# A helical minibinder against ribosomal protein uS8

A methionine in a lysine-rich loop marks this site on small ribosomal subunit protein uS8 from the Microgenomates group. Nearby lie two strands and a second, proline-containing loop. The binder was a 69-residue design with two helices.

Target sequence: MVKDKKEMKKITKITVKNYPIGDFLIRLKNCVRAGKKEVVVDNTKLIESVAKTLKSMGYLSNVEKEGGILKVNLVYKSKMPILSDIILVSKPSNRVYISSEEIKKVRSPYMMILTTTSGIMSGGDAVKKNLGGEVIAKVL

Starting binder: SEFEDMISRIVRILVELKRMTMDILEEATEREKEKGRPPSKEFKEYEKRMQDIKRLLQRMIDILLRILQ

Folding the sequences together gives this model.
Amino acid sequence: MVKDKKEMKKITKITVKNYPIGDFLIRLKNCVRAGKKEVVVDNTKLIESVAKTLKSMGYLSNVEKEGGILKVNLVYKSKMPILSDIILVSKPSNRVYISSEEIKKVRSPYMMILTTTSGIMSGGDAVKKNLGGEVIAKVL
Amino acid sequence: SEFEDMISRIVRILVELKRMTMDILEEATEREKEKGRPPSKEFKEYEKRMQDIKRLLQRMIDILLRILQ
């Protein structure tokens, strides 16, 4: 049965819209590389929660919601962003999960951002609460 | 592995050193501004060297992250 389903021309744009948190994180990464201070995206609950987590970790200075738009600012010191890197981990095609015990054993300079049953949080906070979850991204 | 652990620790130290460099430069810049005069030539040279240190630290971080791949 042929639905012309997927190999379609605008699949790339549709895929980007279907993974808004990934697009948000990529925009943040590009903002760091370009030396820009602000990212504006269409808001979702997940994006807002991840942005607030990044703020609590000291990477974002401002998280403002205006209707369906989210505006976030990177923390800069001496013309240099505190955020150094973002790596997407989970993708729609490949979800990555980790237990609290596995988080304790990670030997990486990056800090994880997780989706847990208790919400979005850093890997450090997840360990404190003895929680595992899906690894959205890791940040440096 | 022990090697990967060592490299990860070094990266974290370098990130902290970069932040310390940024803090020191920001404090020095504020003190220069408080003088109410244009920055001195000596301060501009100091600022340039501090920025070079930040760039060097970033290059070292990037190299070490590449090794961890």

All structures and binding changes were computed from predicted interfaces, and none was measured. Each trial mutated the best design so far, called the template. Mutations always belong to the binder, and residues numbered 77 or higher to the target.

## The M80 loop and its surroundings

Trial 1 made K18N, M22F and L25E in helix 1. K18 had touched M80 and hydrogen-bonded to S84, M22 had lain against K77, S78 and M80, and L25 had grazed S78. The variant underperformed in silico. It had no reliable pose, so contacts could not explain why.

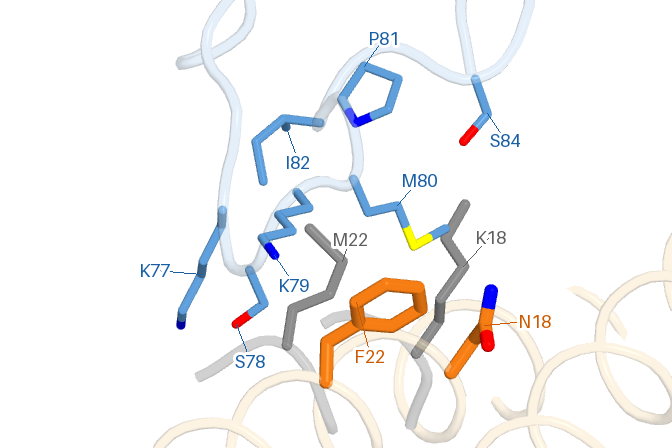
M22F and K18N beside target residues K77 to I82 and S84, with old side chains gray, new ones orange and the target blue. These views use one predicted model apiece and draw its polar contacts as dashes; a bond that most other predictions lack is treated as absent in the text.

Trial 2 paired L25N, at the edge of S78, with L65I in helix 2, where leucine had contacted Y110 and L140. The modelled interaction grew stronger, and this became the template. N25 hydrogen-bonded to S78, I65 rested against D85, and M22 shifted toward I82. An amide plausibly suited the serine better than leucine had, though neither mutation was tested alone.

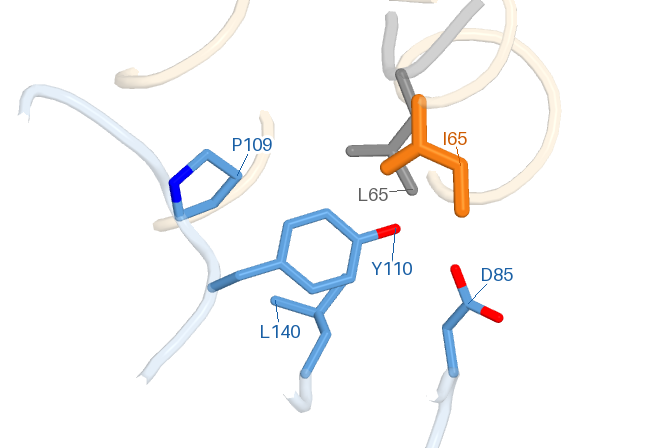
L65I with target D85, P109, Y110 and L140.

Trial 3 combined K18R, at the contact with M80 and S84, with Q51Y in helix 2, where glutamine had brushed S78 and K79. The pair was computed to be unfavorable. Its placement was too uncertain to suggest a cause.

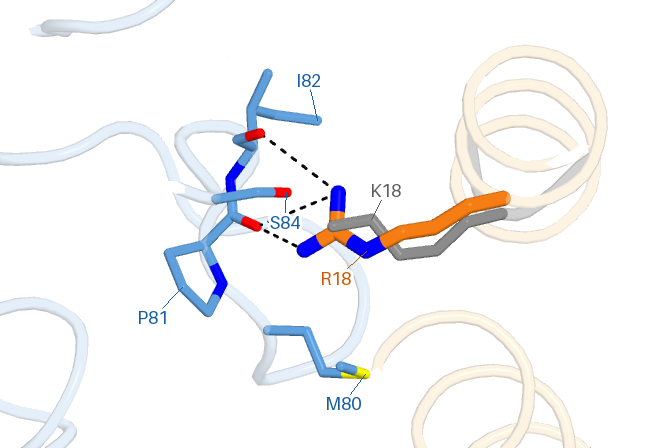
K18R near target M80, P81, I82 and S84.

Trial 4 introduced R12K and K54I. R12 had touched P109 and bonded to the S108 backbone, while K54 had touched S78 and M80 and bonded to the S78 backbone. The variant far outperformed the template in silico and replaced it. Both hydrogen bonds disappeared, but K12 stayed against P109, I54 met M80, and binder Q58 gained a bond to S84. Isoleucine may have offered the methionine a better nonpolar partner while removing positive charge near K77 and K79, although R12K could also have contributed.

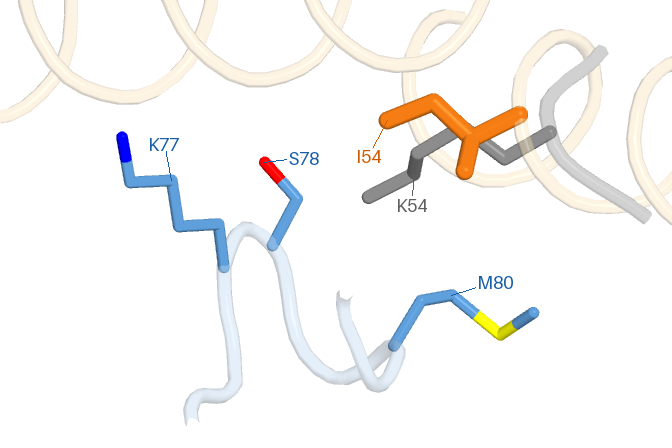
K54I with target K77, S78 and M80.

## L140 and the middle of the interface

Trial 5 made V15R, at a valine touching L140, and Q51E, at the fringe of S78 and K79. These were predicted to diminish binding. E51 formed a salt bridge with K79 and R15 still reached L140, but binder V11 lost L140 and I65 moved onto it from D85. A long, charged side chain may have disturbed this nonpolar patch.

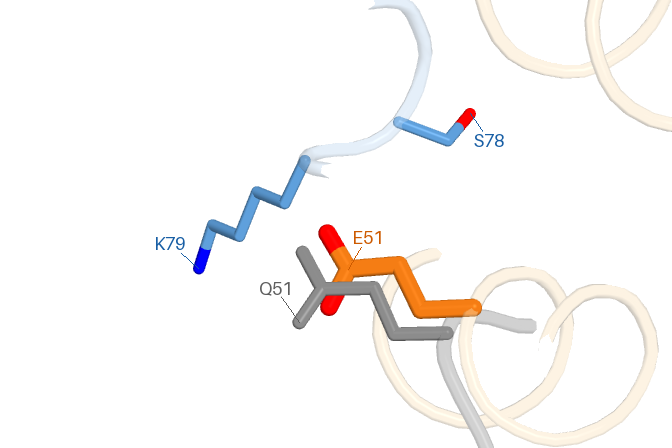
Q51E beside target S78 and K79.

Trial 6 tested V15I, R19N and Q58W. V15 had met L140, R19 had skimmed target Y59, I82 and L140, and Q58 had touched M80 and bonded to S84. By the model, this variant was much less likely to bind. W58 only grazed S84, K18 lost its bond there, and V11 again left L140, despite a new salt bridge from binder E47 to K79. Tryptophan was perhaps too bulky to preserve the polar contacts around S84.

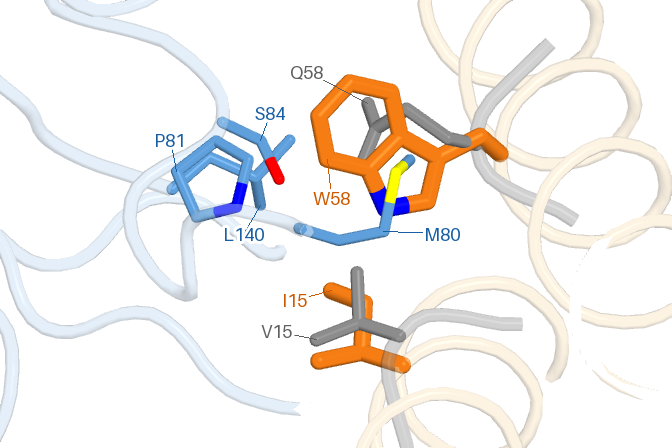
Q58W and V15I with target M80, P81, S84 and L140.

## The ends of the interface

Trial 7 brought together N25D, at the hydrogen bond to S78, and L68F, at a leucine touching P109. The modelled interaction became much weaker. D25 kept the bond, whereas F68 found no lasting partner. The ring may have fitted poorly beside the proline, but the added charge could also have mattered.

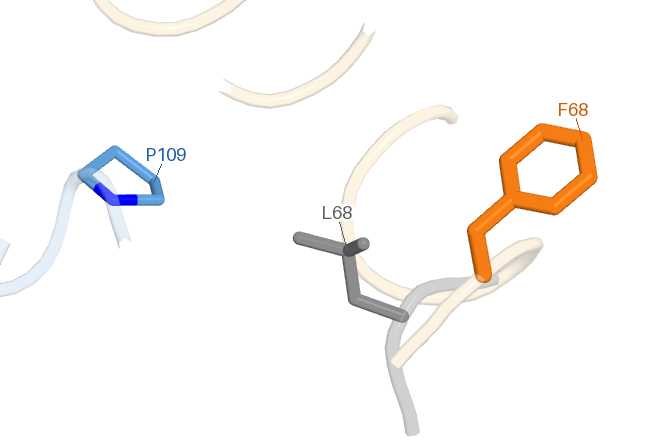
L68F near target P109.

## Around S84 and the neighboring loops

Trial 8 changed both hydrogen-bond partners of S84, through K18R and Q58L; Q58 had also contacted M80. The combination was computed to be strongly unfavorable and gave no dependable pose. Leucine cannot hydrogen-bond through its side chain, but the cause remained unresolved.

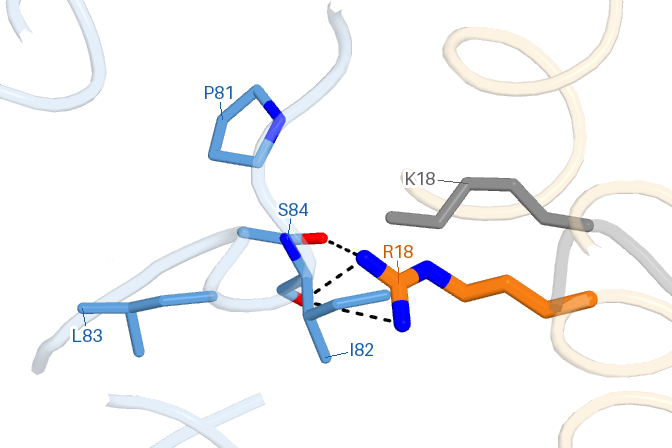
K18R beside target P81, I82, L83 and S84.

Trial 9 enlarged K12, which lay against P109, V15, which met L140, and Q51, which brushed S78 and K79, through K12W, V15M and Q51Y. It underperformed badly in silico. Y51 settled against S78 and K79 and M15 reached L140, but W12 made no persistent contact, V11 lost L140, and I65 lost D85. The added bulk may have unsettled the existing fit.

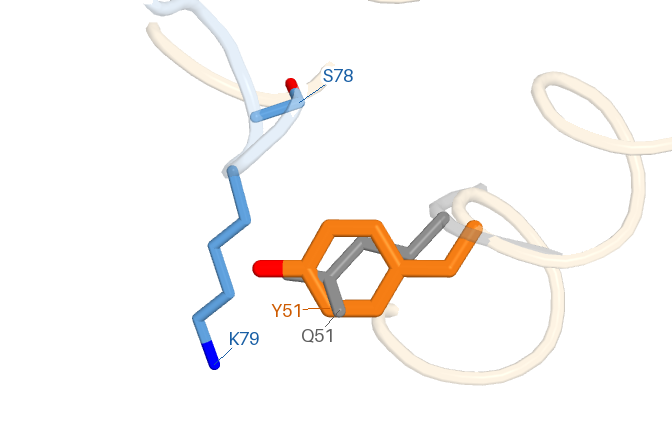
Q51Y with target S78 and K79.

Trial 10 comprised E26P, I54V and Q58Y. E26 had touched K77, I54 and Q58 had flanked M80, and Q58 had bonded to S84. Binding was predicted to diminish sharply. No trustworthy pose emerged, so helix distortion by proline and a poorer fit around M80 were only possibilities.

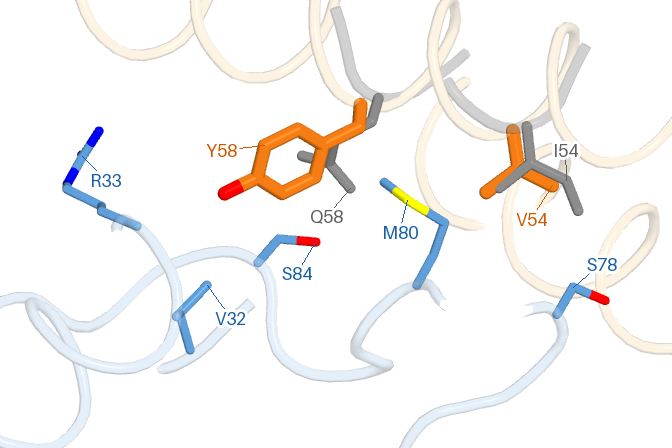
Q58Y and I54V with target V32, R33, S78, M80 and S84.

Trial 11 joined E26K, next to K77, with I65A, next to D85. The variant was less likely to bind, by the model. K26 remained against K77, A65 touched Y110, and K18 gained a bond to the P81 backbone. Repulsion between the lysines or lost nonpolar bulk at position 65 could have been responsible.

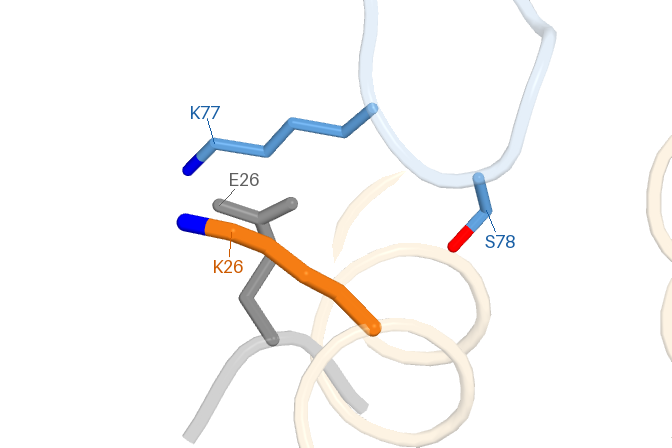
E26K beside target K77 and S78.

## P109, L140 and the R107 loop

Trial 12 made V11N, Q51L and I61M. V11 had contacted P109 and L140, Q51 had skimmed S78 and K79, and I61 had just reached L140. The modelled interaction weakened greatly, and the binder could not be placed reliably. A polar amide would be expected to suit P109 and L140 poorly, though no contacts confirmed this.

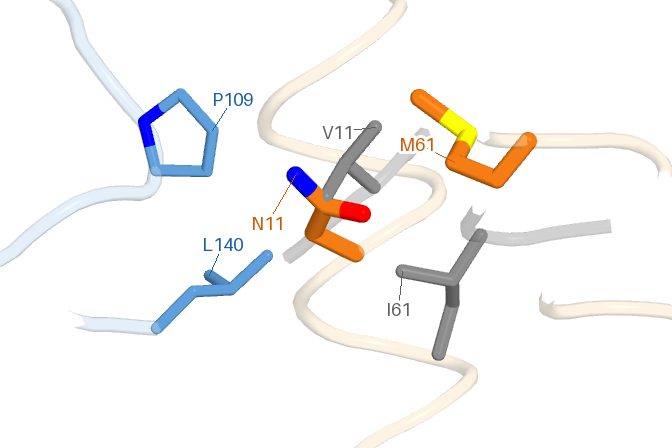
V11N and I61M near target P109 and L140, with the variant overlaid on the template's pose.

Trial 13 introduced S8K, at a hydrogen bond to the R107 backbone, and R19L, where arginine had lightly touched target Y59, I82 and L140. The variant performed about as well as the template in silico and was not kept. K8 preserved the bond and reached P109, and L19 met I82, but L68 lost P109. Gains and losses may have cancelled.

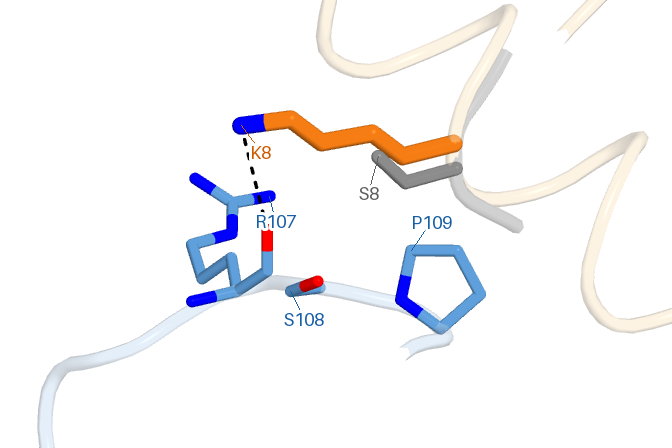
S8K with target R107, S108 and P109.

Trial 14 paired D5E, at a salt bridge with R107, with K18R, at the bond to S84. The pair was computed to be roughly neutral, and the template stood. E5 lost the bridge, while R18 bonded to both S84 and the I82 backbone, and I65 gained L140. Arginine's extra bonding may have offset the lost ion pair.

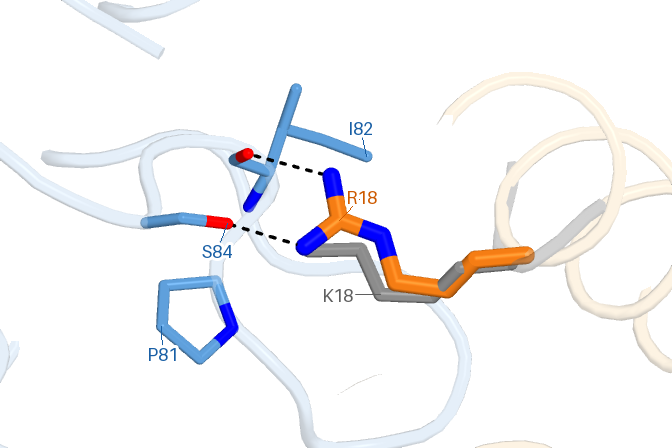
K18R with target P81, I82 and S84.

Trial 15 tested D5L, again at the R107 bridge, and Q58M, at the contact with M80 and S84. Predicted binding hardly changed, and neither was retained. L5 lay against R107, M58 contacted M80 and P81, and K18 gained bonds to the P81 and I82 backbones, while K12 and L68 lost P109. Flexible, unbranched methionine perhaps fitted where the leucine and aromatics of earlier trials had not.

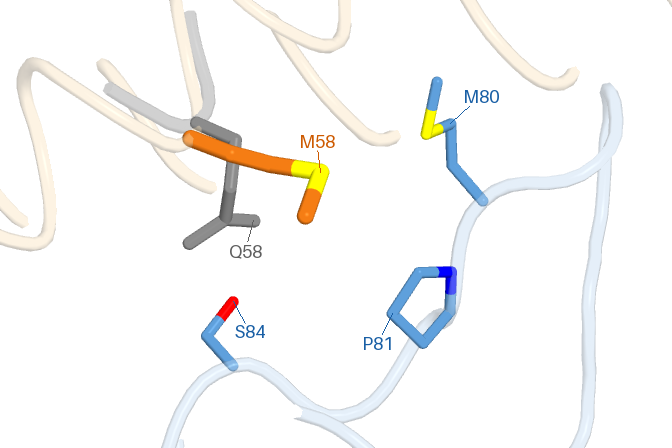
Q58M beside target M80, P81 and S84.

Trial 16 placed aromatics, S8W and V15Y, where serine had bonded to the R107 backbone and valine had met L140. The variant was computed to be highly unfavorable. W8 spread over S108, P109 and Y110 without that bond, and Y15 touched L140. However, V11 lost L140, E26 lost K77 and Q58 lost M80, suggesting that the rings had nudged the binder out of position.

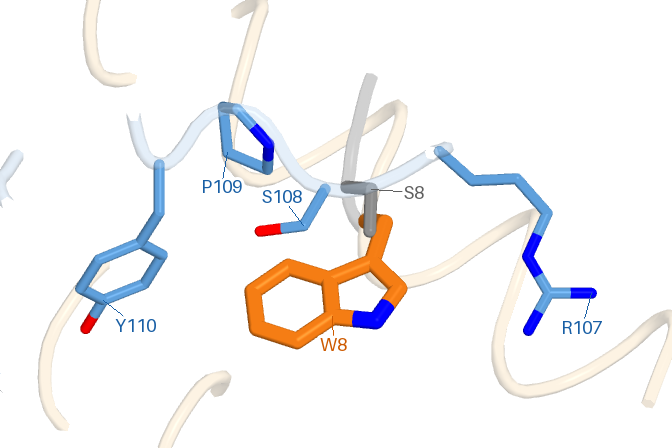
S8W with target R107, S108, P109 and Y110.

## S78 and the I82 backbone

Trial 17 combined E4R, K18R and E26D. E4 had lacked a stable target contact, K18 had bonded to S84, and E26 had touched K77. The mutations were predicted to boost binding and were carried forward. R18 bonded to S84 and the I82 backbone, and D26 to the side chain and backbone of S78. R4 found no partner, I65 gained L140, and R19 came close to the like-charged K77. Since R18 had made the same bonds in neutral trial 14, the shorter aspartate was a plausible contributor, though it was never isolated.

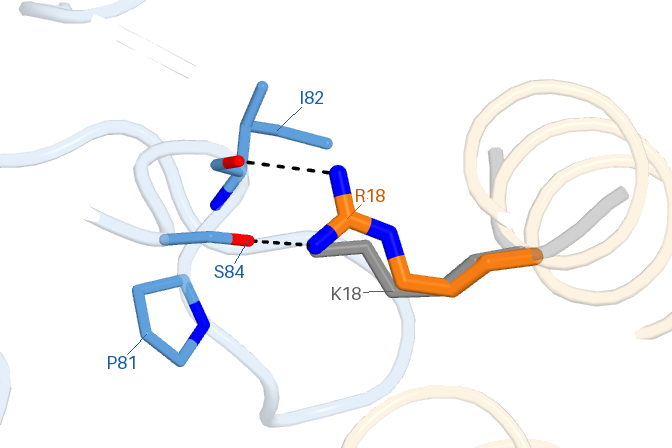
K18R beside target P81, I82 and S84.

## What the target favored

The best design came from trial 17 and carried E4R, R12K, K18R, L25N, E26D, K54I and L65I. It far outperformed the starting binder in silico, with a confidently predicted interface.

Final binder: SEFRDMISRIVKILVELRRMTMDINDEATEREKEKGRPPSKEFKEYEKRMQDIIRLLQRMIDILIRILQ

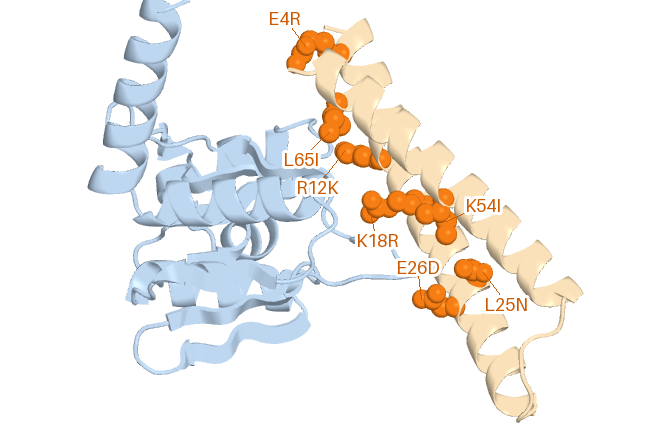
The final complex, with the target pale blue, the binder pale orange and side chains that differ from the start as orange spheres.

The predictions favored nonpolar M22 and I54 around M80, with short polar N25 and D26 bonding to S78 and acidic D23 pairing with K77. At S84 they favored the hydrogen-bond donors R18 and Q58, although methionine at 58 was tolerated in one combination. Aliphatic V11, V15, I65 and L68, together with K12, covered P109 and L140. D5 and S8 engaged R107 but appeared more replaceable.

The predictions argued against enlarging V15: every substitution there accompanied the loss of V11's contact with L140. Variants with aromatics at 8, 12, 22, 51, 58 or 68 also fared worse, as did all that replaced Q51 or put lysine or proline at 26. Because mutations always came in groups, these preferences remained inferences.